The target is a DUF6881 domain-containing protein from Amycolatopsis.

Target sequence: MPSYKKVIWHHDYPDQPVLLYSETGDDGYETRKVDLYRDGRQDYADESTSIGTTFLGQEPEPALEEIAADAAFTLFVIDADEFEAVWRSALRSHRPQMSSDEVHG

Starting binder: GIRISVESDEVRFYMNMKNPERVKEAVEERLEDYDVTVDVEEDGDDYVLTLRASGEVTEEMLSVVLSILLSMQGLRADYEEFLFLELQ

Computed backbone of the complex, before any changes:
């Protein structure tokens, strides 16, 4: 069963994300992620797609207690519904026009 | 983490990769408008990603590559090392 988290990353870098959402598989690797930037950009990645500089982690994620102990991060364990809403929002933000598969009369 | 070796026309990034072919493809995509070759090879238990330019590997190319490689490190990224390289 995948797990889901939201991490606030506290930093002053102008071009790095500040909010990191992830879906993590049972083997500890990310399966989907959304990076949110200061300007509102929502880049995402999954196994077949990588937007901008956002790409799936190539090492297992740290344990939750390691993340929680790091002052640079604020960790929230979230449910699938919250992650899915963020995921869909990120996908919508990168579509050049509304497609028929998203608009239902 | 990422370890980096820099020369004028060649830069090597030493890191772990779950899917080295996907990493190579992703970097190639971001650099498709540059005259650069991207290779990924095993290096012991890790991998090395090598950029080779016909001229020099520019700061612009490095910025693109470093950003995506740091995303690949995720919450394990060593941002002090990243900042050190960016200031060189």
């Amino acid at each position: 069963m995948p797990s889901y988290k939201k991490v606030i990353w506290h930093h002053d870098y102008p071009d790095q994300p500040v909010l990191l959402y992830s879906e993590t598989g049972d083997d500890g690797y990310e399966t989907r992620k959304v990076d949110l930037y200061r300007d509102g950009r929502q880049d995402y990645a999954d196994e077949s797609t990588s937007i901008g500089t956002t790409f799936l982690g190539q090492e297992p994620e740290p344990a939750l207690e390691e993340i929680a102990a790091d002052a640079a991060f604020t960790l929230f364990v979230i449910d699938a519904d919250e992650f899915e809403a963020v995921w869909r929002s990120a996908l919508r933000s990168h579509r050049p026009q509304m497609s028929s598969d998203e608009v239902h009369g | 983490g990422i370890r980096i070796s820099v020369e004028s026309d060649e830069v090597r990034f030493y890191m772990n990769m779950k899917n080295p072919e996907r990493v190579k493809e992703a970097v190639e995509e971001r650099l498709e408008d540059y005259d650069v070759t991207v290779d990924v090879e095993e290096d012991g238990d890790d991998y090395v990603l090598t950029l080779r330019a016909s001229g020099e590997v520019t700061e612009e190319m490095l910025s693109v590559v470093l950003s995506i490689l740091l995303s690949m490190q995720g919450l394990r990224a060593d941002y002090e090392e990243f900042l050190f390289l960016e200031l060189q």

None of these binders has been made or assayed; all structures and outcomes are computed.

## Round 1: M17L, D39S

Binder M17, in a loop, only grazes target Q58, and binder D39, on a strand, has no lasting target contact. Replacing both is expected to hurt, so the starting design remains the incumbent, the best so far. L17 settles against target Q58, but binder R30 loses a hydrogen bond to target S50, which may offset that gain.

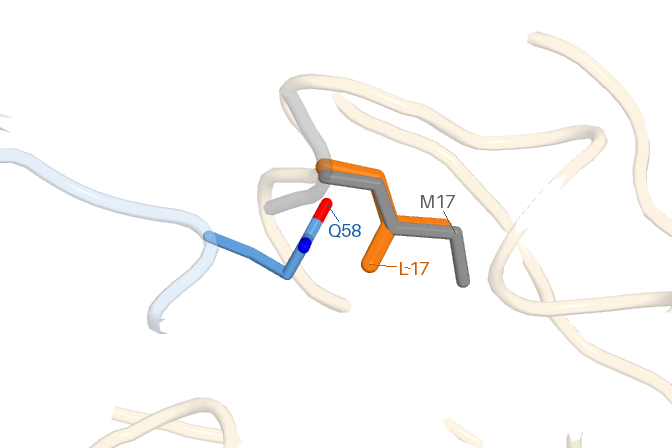
M17L beside target Q58, with the old side chain gray, the new one orange and target residues blue. In every panel, a dashed line is a polar contact in that particular model; some don't hold up in repeat predictions, and the text doesn't count them.

## Round 2: V23K, S71L, L83W

Binder V23, on the first helix, rests against target F55 and Q58. Binder S71, on the second, hydrogen-bonds to target K33 and the F55 backbone, while loop residue L83 meets target Y13. Computed binding goes down sharply, and no reliable pose emerges. Crowding the serine's polar site or placing a charge against a phenyl ring could be responsible.

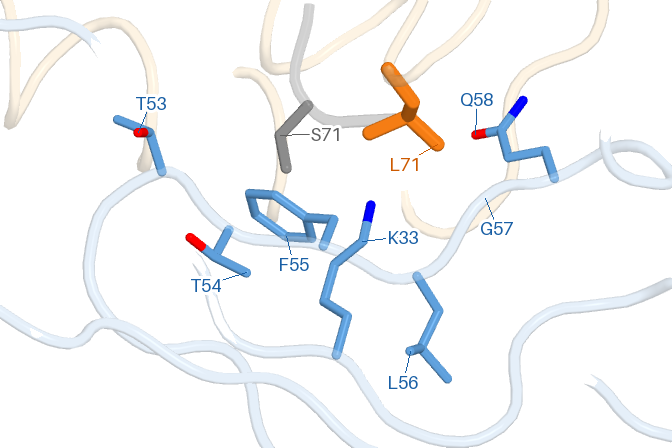
S71L among target K33 and T53 through Q58.

## Round 3: N19Y, I68L, R76F

The backbone of binder N19 bonds to target Q58, and I68, on the second helix, covers target T53 and F55. Loop residue R76 lies along target E59 and P62 and bonds to the P60 backbone. The set is predicted to be neutral and is not kept. Y19 adds a bond to target E47, L68 keeps the same partners, and F76 contacts target P62, E66, D70 and F73. Losses at binder K18 and L75 may cancel these gains.

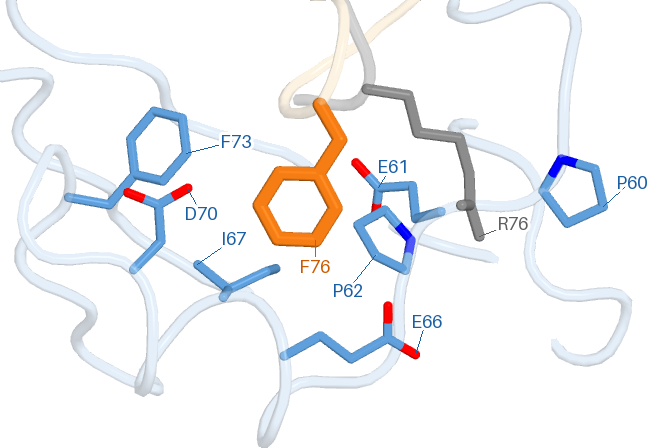
R76F with target P62, E66, D70 and F73.

## Round 4: K18P, R76E, Y79M

In the binder's loops, K18 forms a salt bridge with target D27 and contacts target Y29 and Q58, R76 borders target E59, and Y79 leans on target W9 and Y13. The variant scores far below the incumbent and cannot be placed with confidence. Repulsion between E76 and target E59 is plausible, but no contacts are available to check it.

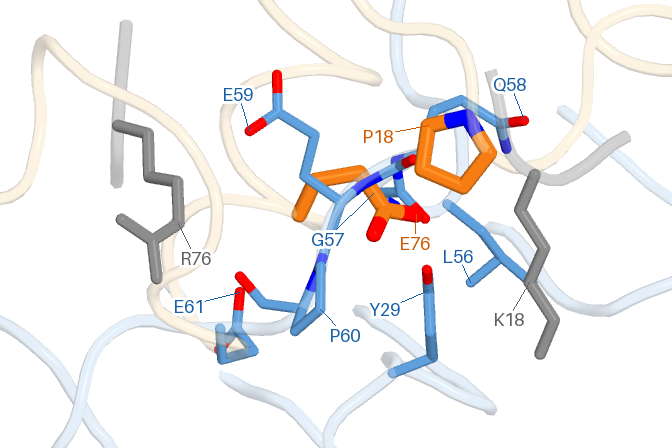
K18P and R76E laid onto the earlier design's pose, near target Y29, Q58 and E59.

## Round 5: G1Y, R30S, L83W

Binder G1 brushes target E59, and L83 touches target Y13. From the first helix, R30 hydrogen-bonds to target S50 and G52. These replacements are expected to reduce affinity greatly. Y1 gains nothing, S30 loses the arginine's bonds, and W83 finds no stable partner. Binder I68 also leaves target F55, so the damage may be spread over several sites.

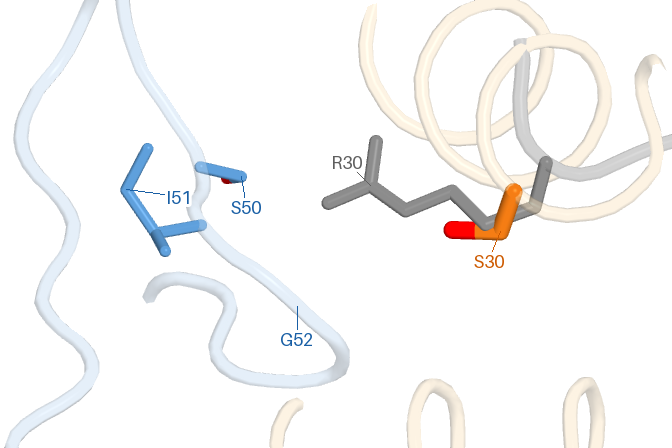
R30S beside target S50, I51 and G52.

## Round 6: R22G, I68F

Binder R22, on the first helix, bonds to the backbone of target E47 and, like binder I68, contacts target F55. The pair is predicted to be deleterious. F68 retains target T53 and F55, but G22 hardly reaches that ring. Losing the arginine's contacts is a likely cost, and glycine may also loosen the helix.

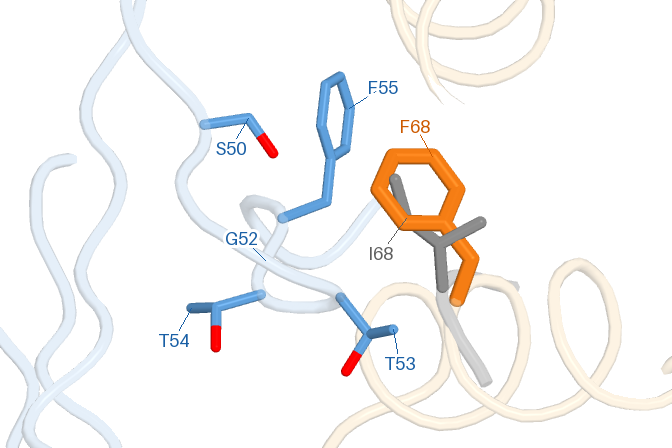
I68F with target T53, F55 and their neighbours.

## Round 7: K18V, R76E

Binder K18 pairs with target D27, and binder R76 lies against target E59. Computed binding drops steeply with these replacements. The pose shifts, V18 retains only target Q58, and E76 sits close to the like charge of target E59. This acidic surface probably disfavors losing two positive charges while gaining a negative one.

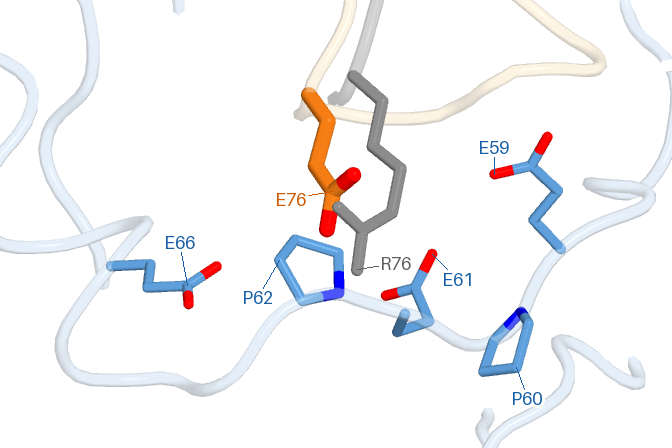
R76E near target E59, P60, E61, P62 and E66.

## Round 8: V23M, R30E, L75R

Binder V23 touches target F55 and Q58, R30 bonds to target S50 and G52, and loop residue L75 occupies a hydrophobic patch of target V7, P62, I67 and F73. The combination is expected to hurt badly. R75 leaves that patch for target L20, M23 loses target F55, and E30 merely rests on target G52. Charge likely suits the patch poorly, and glutamate cannot donate arginine's hydrogen bonds.

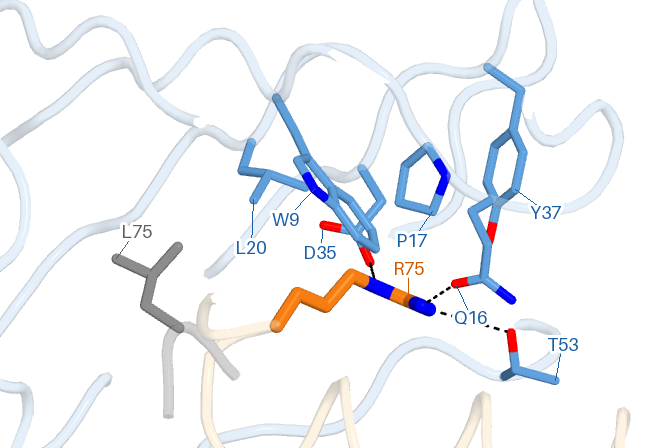
L75R with target W9, Q16, L20, D35 and Y37.

## Round 9: R30S, M72A

Binder R30 bonds to target S50 and G52, while M72, on the second helix, lies over target F55 and Q58. Computed binding is essentially unchanged, and the incumbent stays. S30 loses its bonds, but A72 keeps a backbone-to-backbone bond with target Q58, which may matter more than the side chain. R30S is tolerated here, suggesting that it does not explain round 5 by itself.

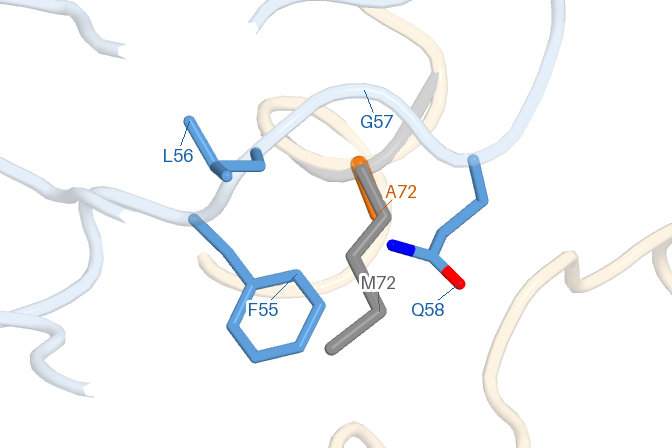
M72A beside target F55 through Q58.

## Round 10: M72Y, Y79E

Binder M72 contacts target F55 and Q58, and binder Y79 meets the rings of target W9 and Y13. The pair is predicted to be strongly deleterious. Y72 preserves the methionine's contacts, whereas E79 disengages and binder K18 loses its salt bridge. Trading an aromatic ring for an acid is the likelier cause, though added bulk at 72 may contribute.

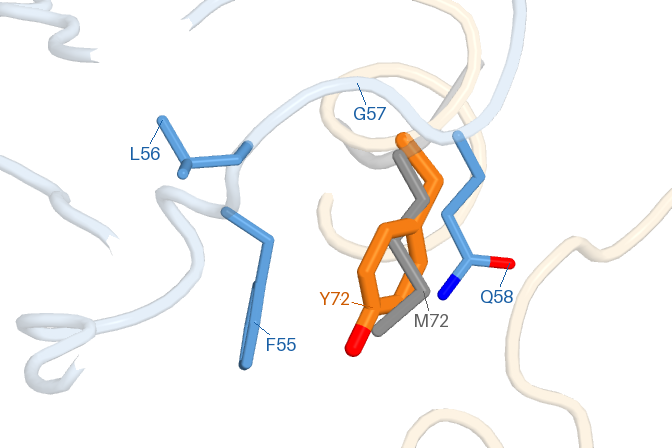
M72Y beside target F55 through Q58.

## Round 11: M17R, L83M

Binder M17 skims target Q58, and binder L83 rests on target Y13. This variant scores below the incumbent. R17 remains marginal, and M83 adds target Q16. Meanwhile binder K18 lets go of target D27 and Y29, so disturbance of that loop may outweigh the gain.

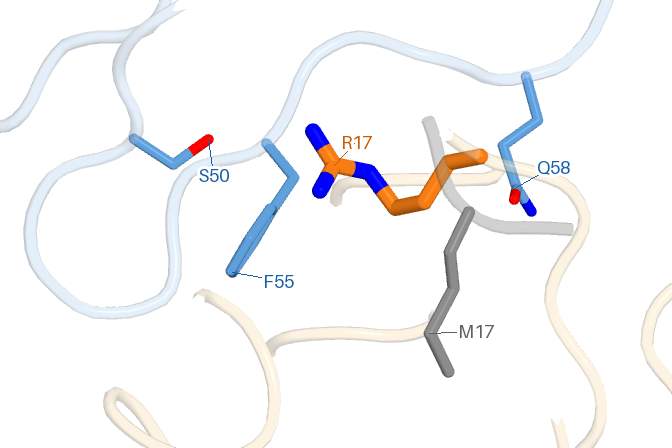
M17R near target S50, F55 and Q58, with the old binder laid onto the new pose.

## Round 12: K18H, R30K, R76Q

The binder's K18, R30 and R76 reach target D27, S50 and E59 respectively, among other partners. Replacing them is expected to reduce affinity. Much survives, but H18 lacks the salt bridge, K30 bonds only to target backbone, and Q76 no longer touches target E59. Small losses probably accumulate.

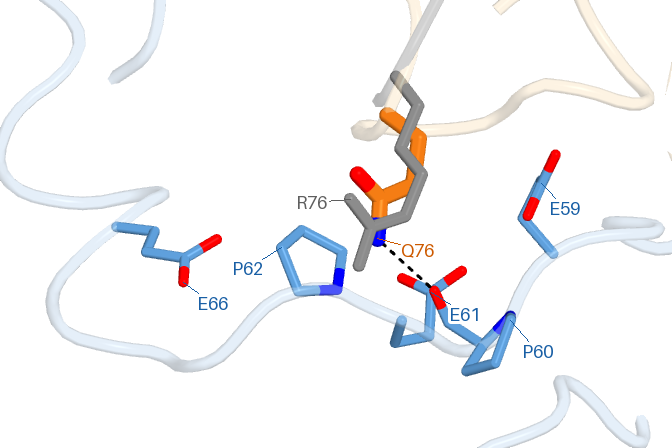
R76Q near target E59, P60, P62 and E66.

## Round 13: M17H, V23Y, I68T

Binder M17 scarcely reaches target Q58, while binder V23 and I68 flank target F55. Computed binding goes down. H17 picks up target E59, but Y23 loses target F55 and T68 loses target T53. A bulky ring and a small polar side chain may fit this surface less well than the original aliphatic pair.

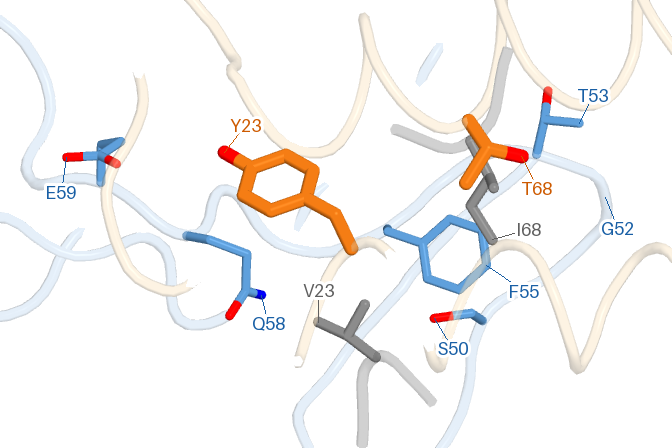
I68T and V23Y with target T53, F55, Q58 and E59.

## Round 14: M17L, K18P

Binder M17 is barely engaged, whereas K18 has its salt bridge to target D27 and backbone bonds to target Q58. The pair is expected to enhance affinity and becomes the incumbent. L17 and P18 both nestle against target Q58, P18 also meets target E59, and binder R30 now lies against target G52 and F55.

Proline may stiffen the loop in a shape that fits well enough to repay the lost polar bonds. Each replacement appears earlier in a lower-scoring variant, so context seems to matter, and neither earns the credit alone.

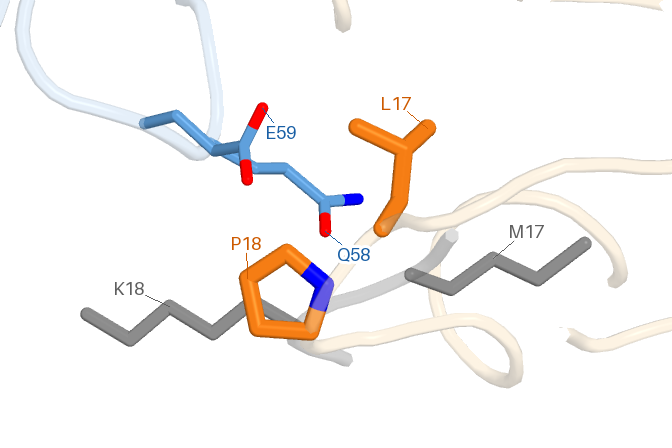
K18P and M17L at target Q58 and E59, with the old binder laid onto the new pose.

## Round 15: P18G, S71N, F82M

Binder P18 contacts target Q58 and E59, S71 bonds to target K33 and F55, and loop residue F82 grazes target Q16. The set is expected to hurt. N71 adds bonds to target D35 and T53, but G18 offers only a backbone bond to target E59, and L17 and M82 lose contact. A floppier loop may cost more than the new bonds return.

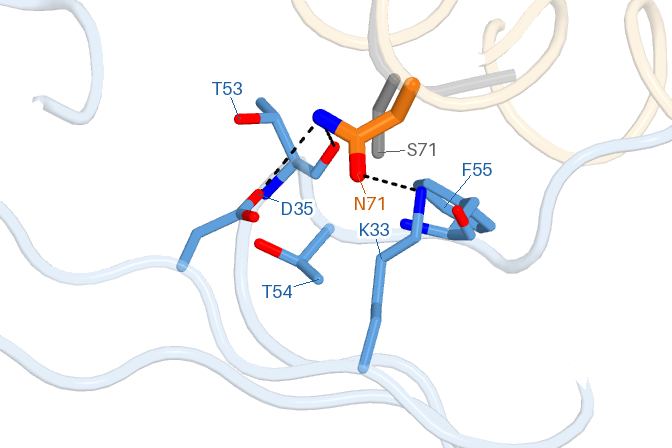
S71N among target K33, D35, T53, T54 and F55.

## Round 16: V23A, L75I, D78L

Binder V23 now only brushes target Q58, L75 sits among target V7, L20, I67 and F73, and loop residue D78 has no stable partner. The variant scores above the incumbent, and all three replacements carry forward. A23 makes no lasting contact, I75 holds the patch while exchanging target L20 for P62, and L78 covers target W9 and F73. Binder R76 and Y79 also gain a salt bridge and a hydrogen bond, respectively, to target E66.

Turning an idle acid into a hydrophobic contact is an attractive explanation, although no variant isolates it.

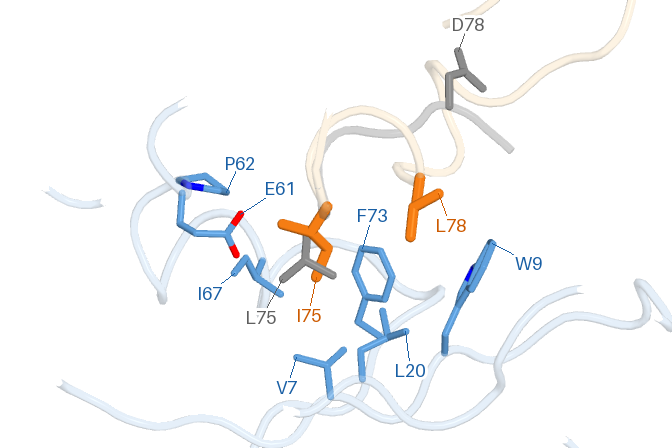
L75I and D78L with target V7, W9, L20, P62, I67 and F73.

## Round 17: L17A, E80Q

Binder L17 rests on target Q58. Loop residue E80 bonds through its backbone to target D70, despite their like charges. The pair is predicted to be deleterious. A17 hardly reaches its partner, Q80 disengages, and binder L83 loses target Y13. Relieving the repulsion apparently fails to compensate.

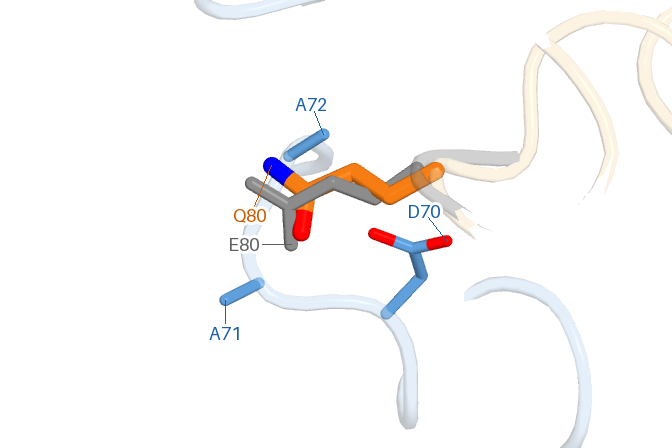
E80Q beside target D70, A71 and A72.

## Round 18: R22N, R30Q, Y79K

Binder R22 and R30 both lean on target F55, with R30 also bonding to target S50 and G52. Binder Y79 contacts target E66 and F73. Computed binding falls. K79 forms a salt bridge with target E66, but N22 and Q30 leave target F55, and binder E80 loses its bond to target D70. The shorter helix side chains probably give up useful coverage of the ring.

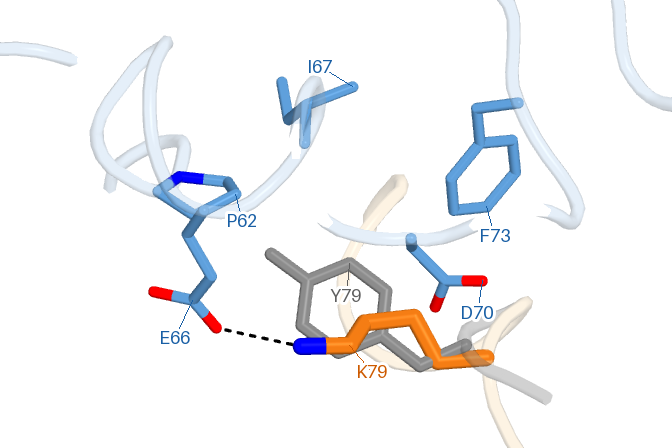
Y79K with target P62, E66, I67, D70 and F73.

## The resulting design and what the target favors

The best design comes from round 16. It carries M17L, K18P, V23A, L75I and D78L, scores far above the start, and has a confidently predicted interface.

Final binder: GIRISVESDEVRFYMNLPNPERAKEAVEERLEDYDVTVDVEEDGDDYVLTLRASGEVTEEMLSVVLSILLSMQGIRALYEEFLFLELQ

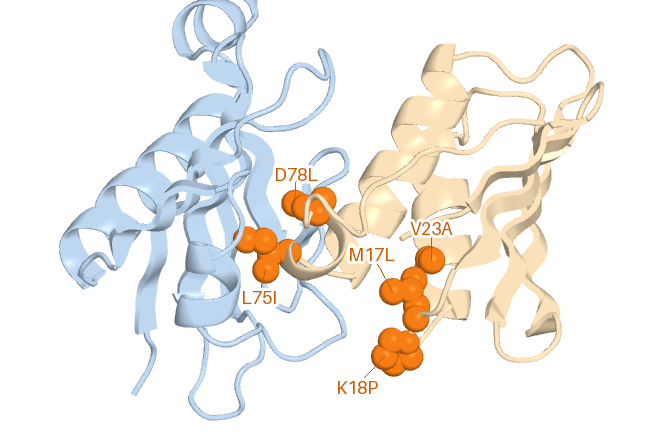
The final complex, with the target pale blue, the binder pale orange and side chains that differ from the start as orange spheres.

The predictions favor aliphatic side chains at binder 75 and 78, covering the hydrophobic patch around target V7, W9, I67 and F73. Beside them, binder R76 and Y79 suit target E66. Against target Q58 and E59, they favor leucine and proline together at binder 17 and 18, even at the price of a salt bridge.

Target F55 is the other hub, surrounded by binder R22, A26, R30, I68 and M72. The models prefer a long side chain at 22 and a hydrophobic one at 68, though they tolerate shortening 30 and 72 together. Binder serines 63, 67 and 71 supply hydrogen bonds to target D15, Q16 and K33.

The predictions argue against acids at binder 76 and 79, positive charge at 75, glycine at 18 or 22, and large side chains at 23. Because every variant combines replacements, each of these preferences remains an inference.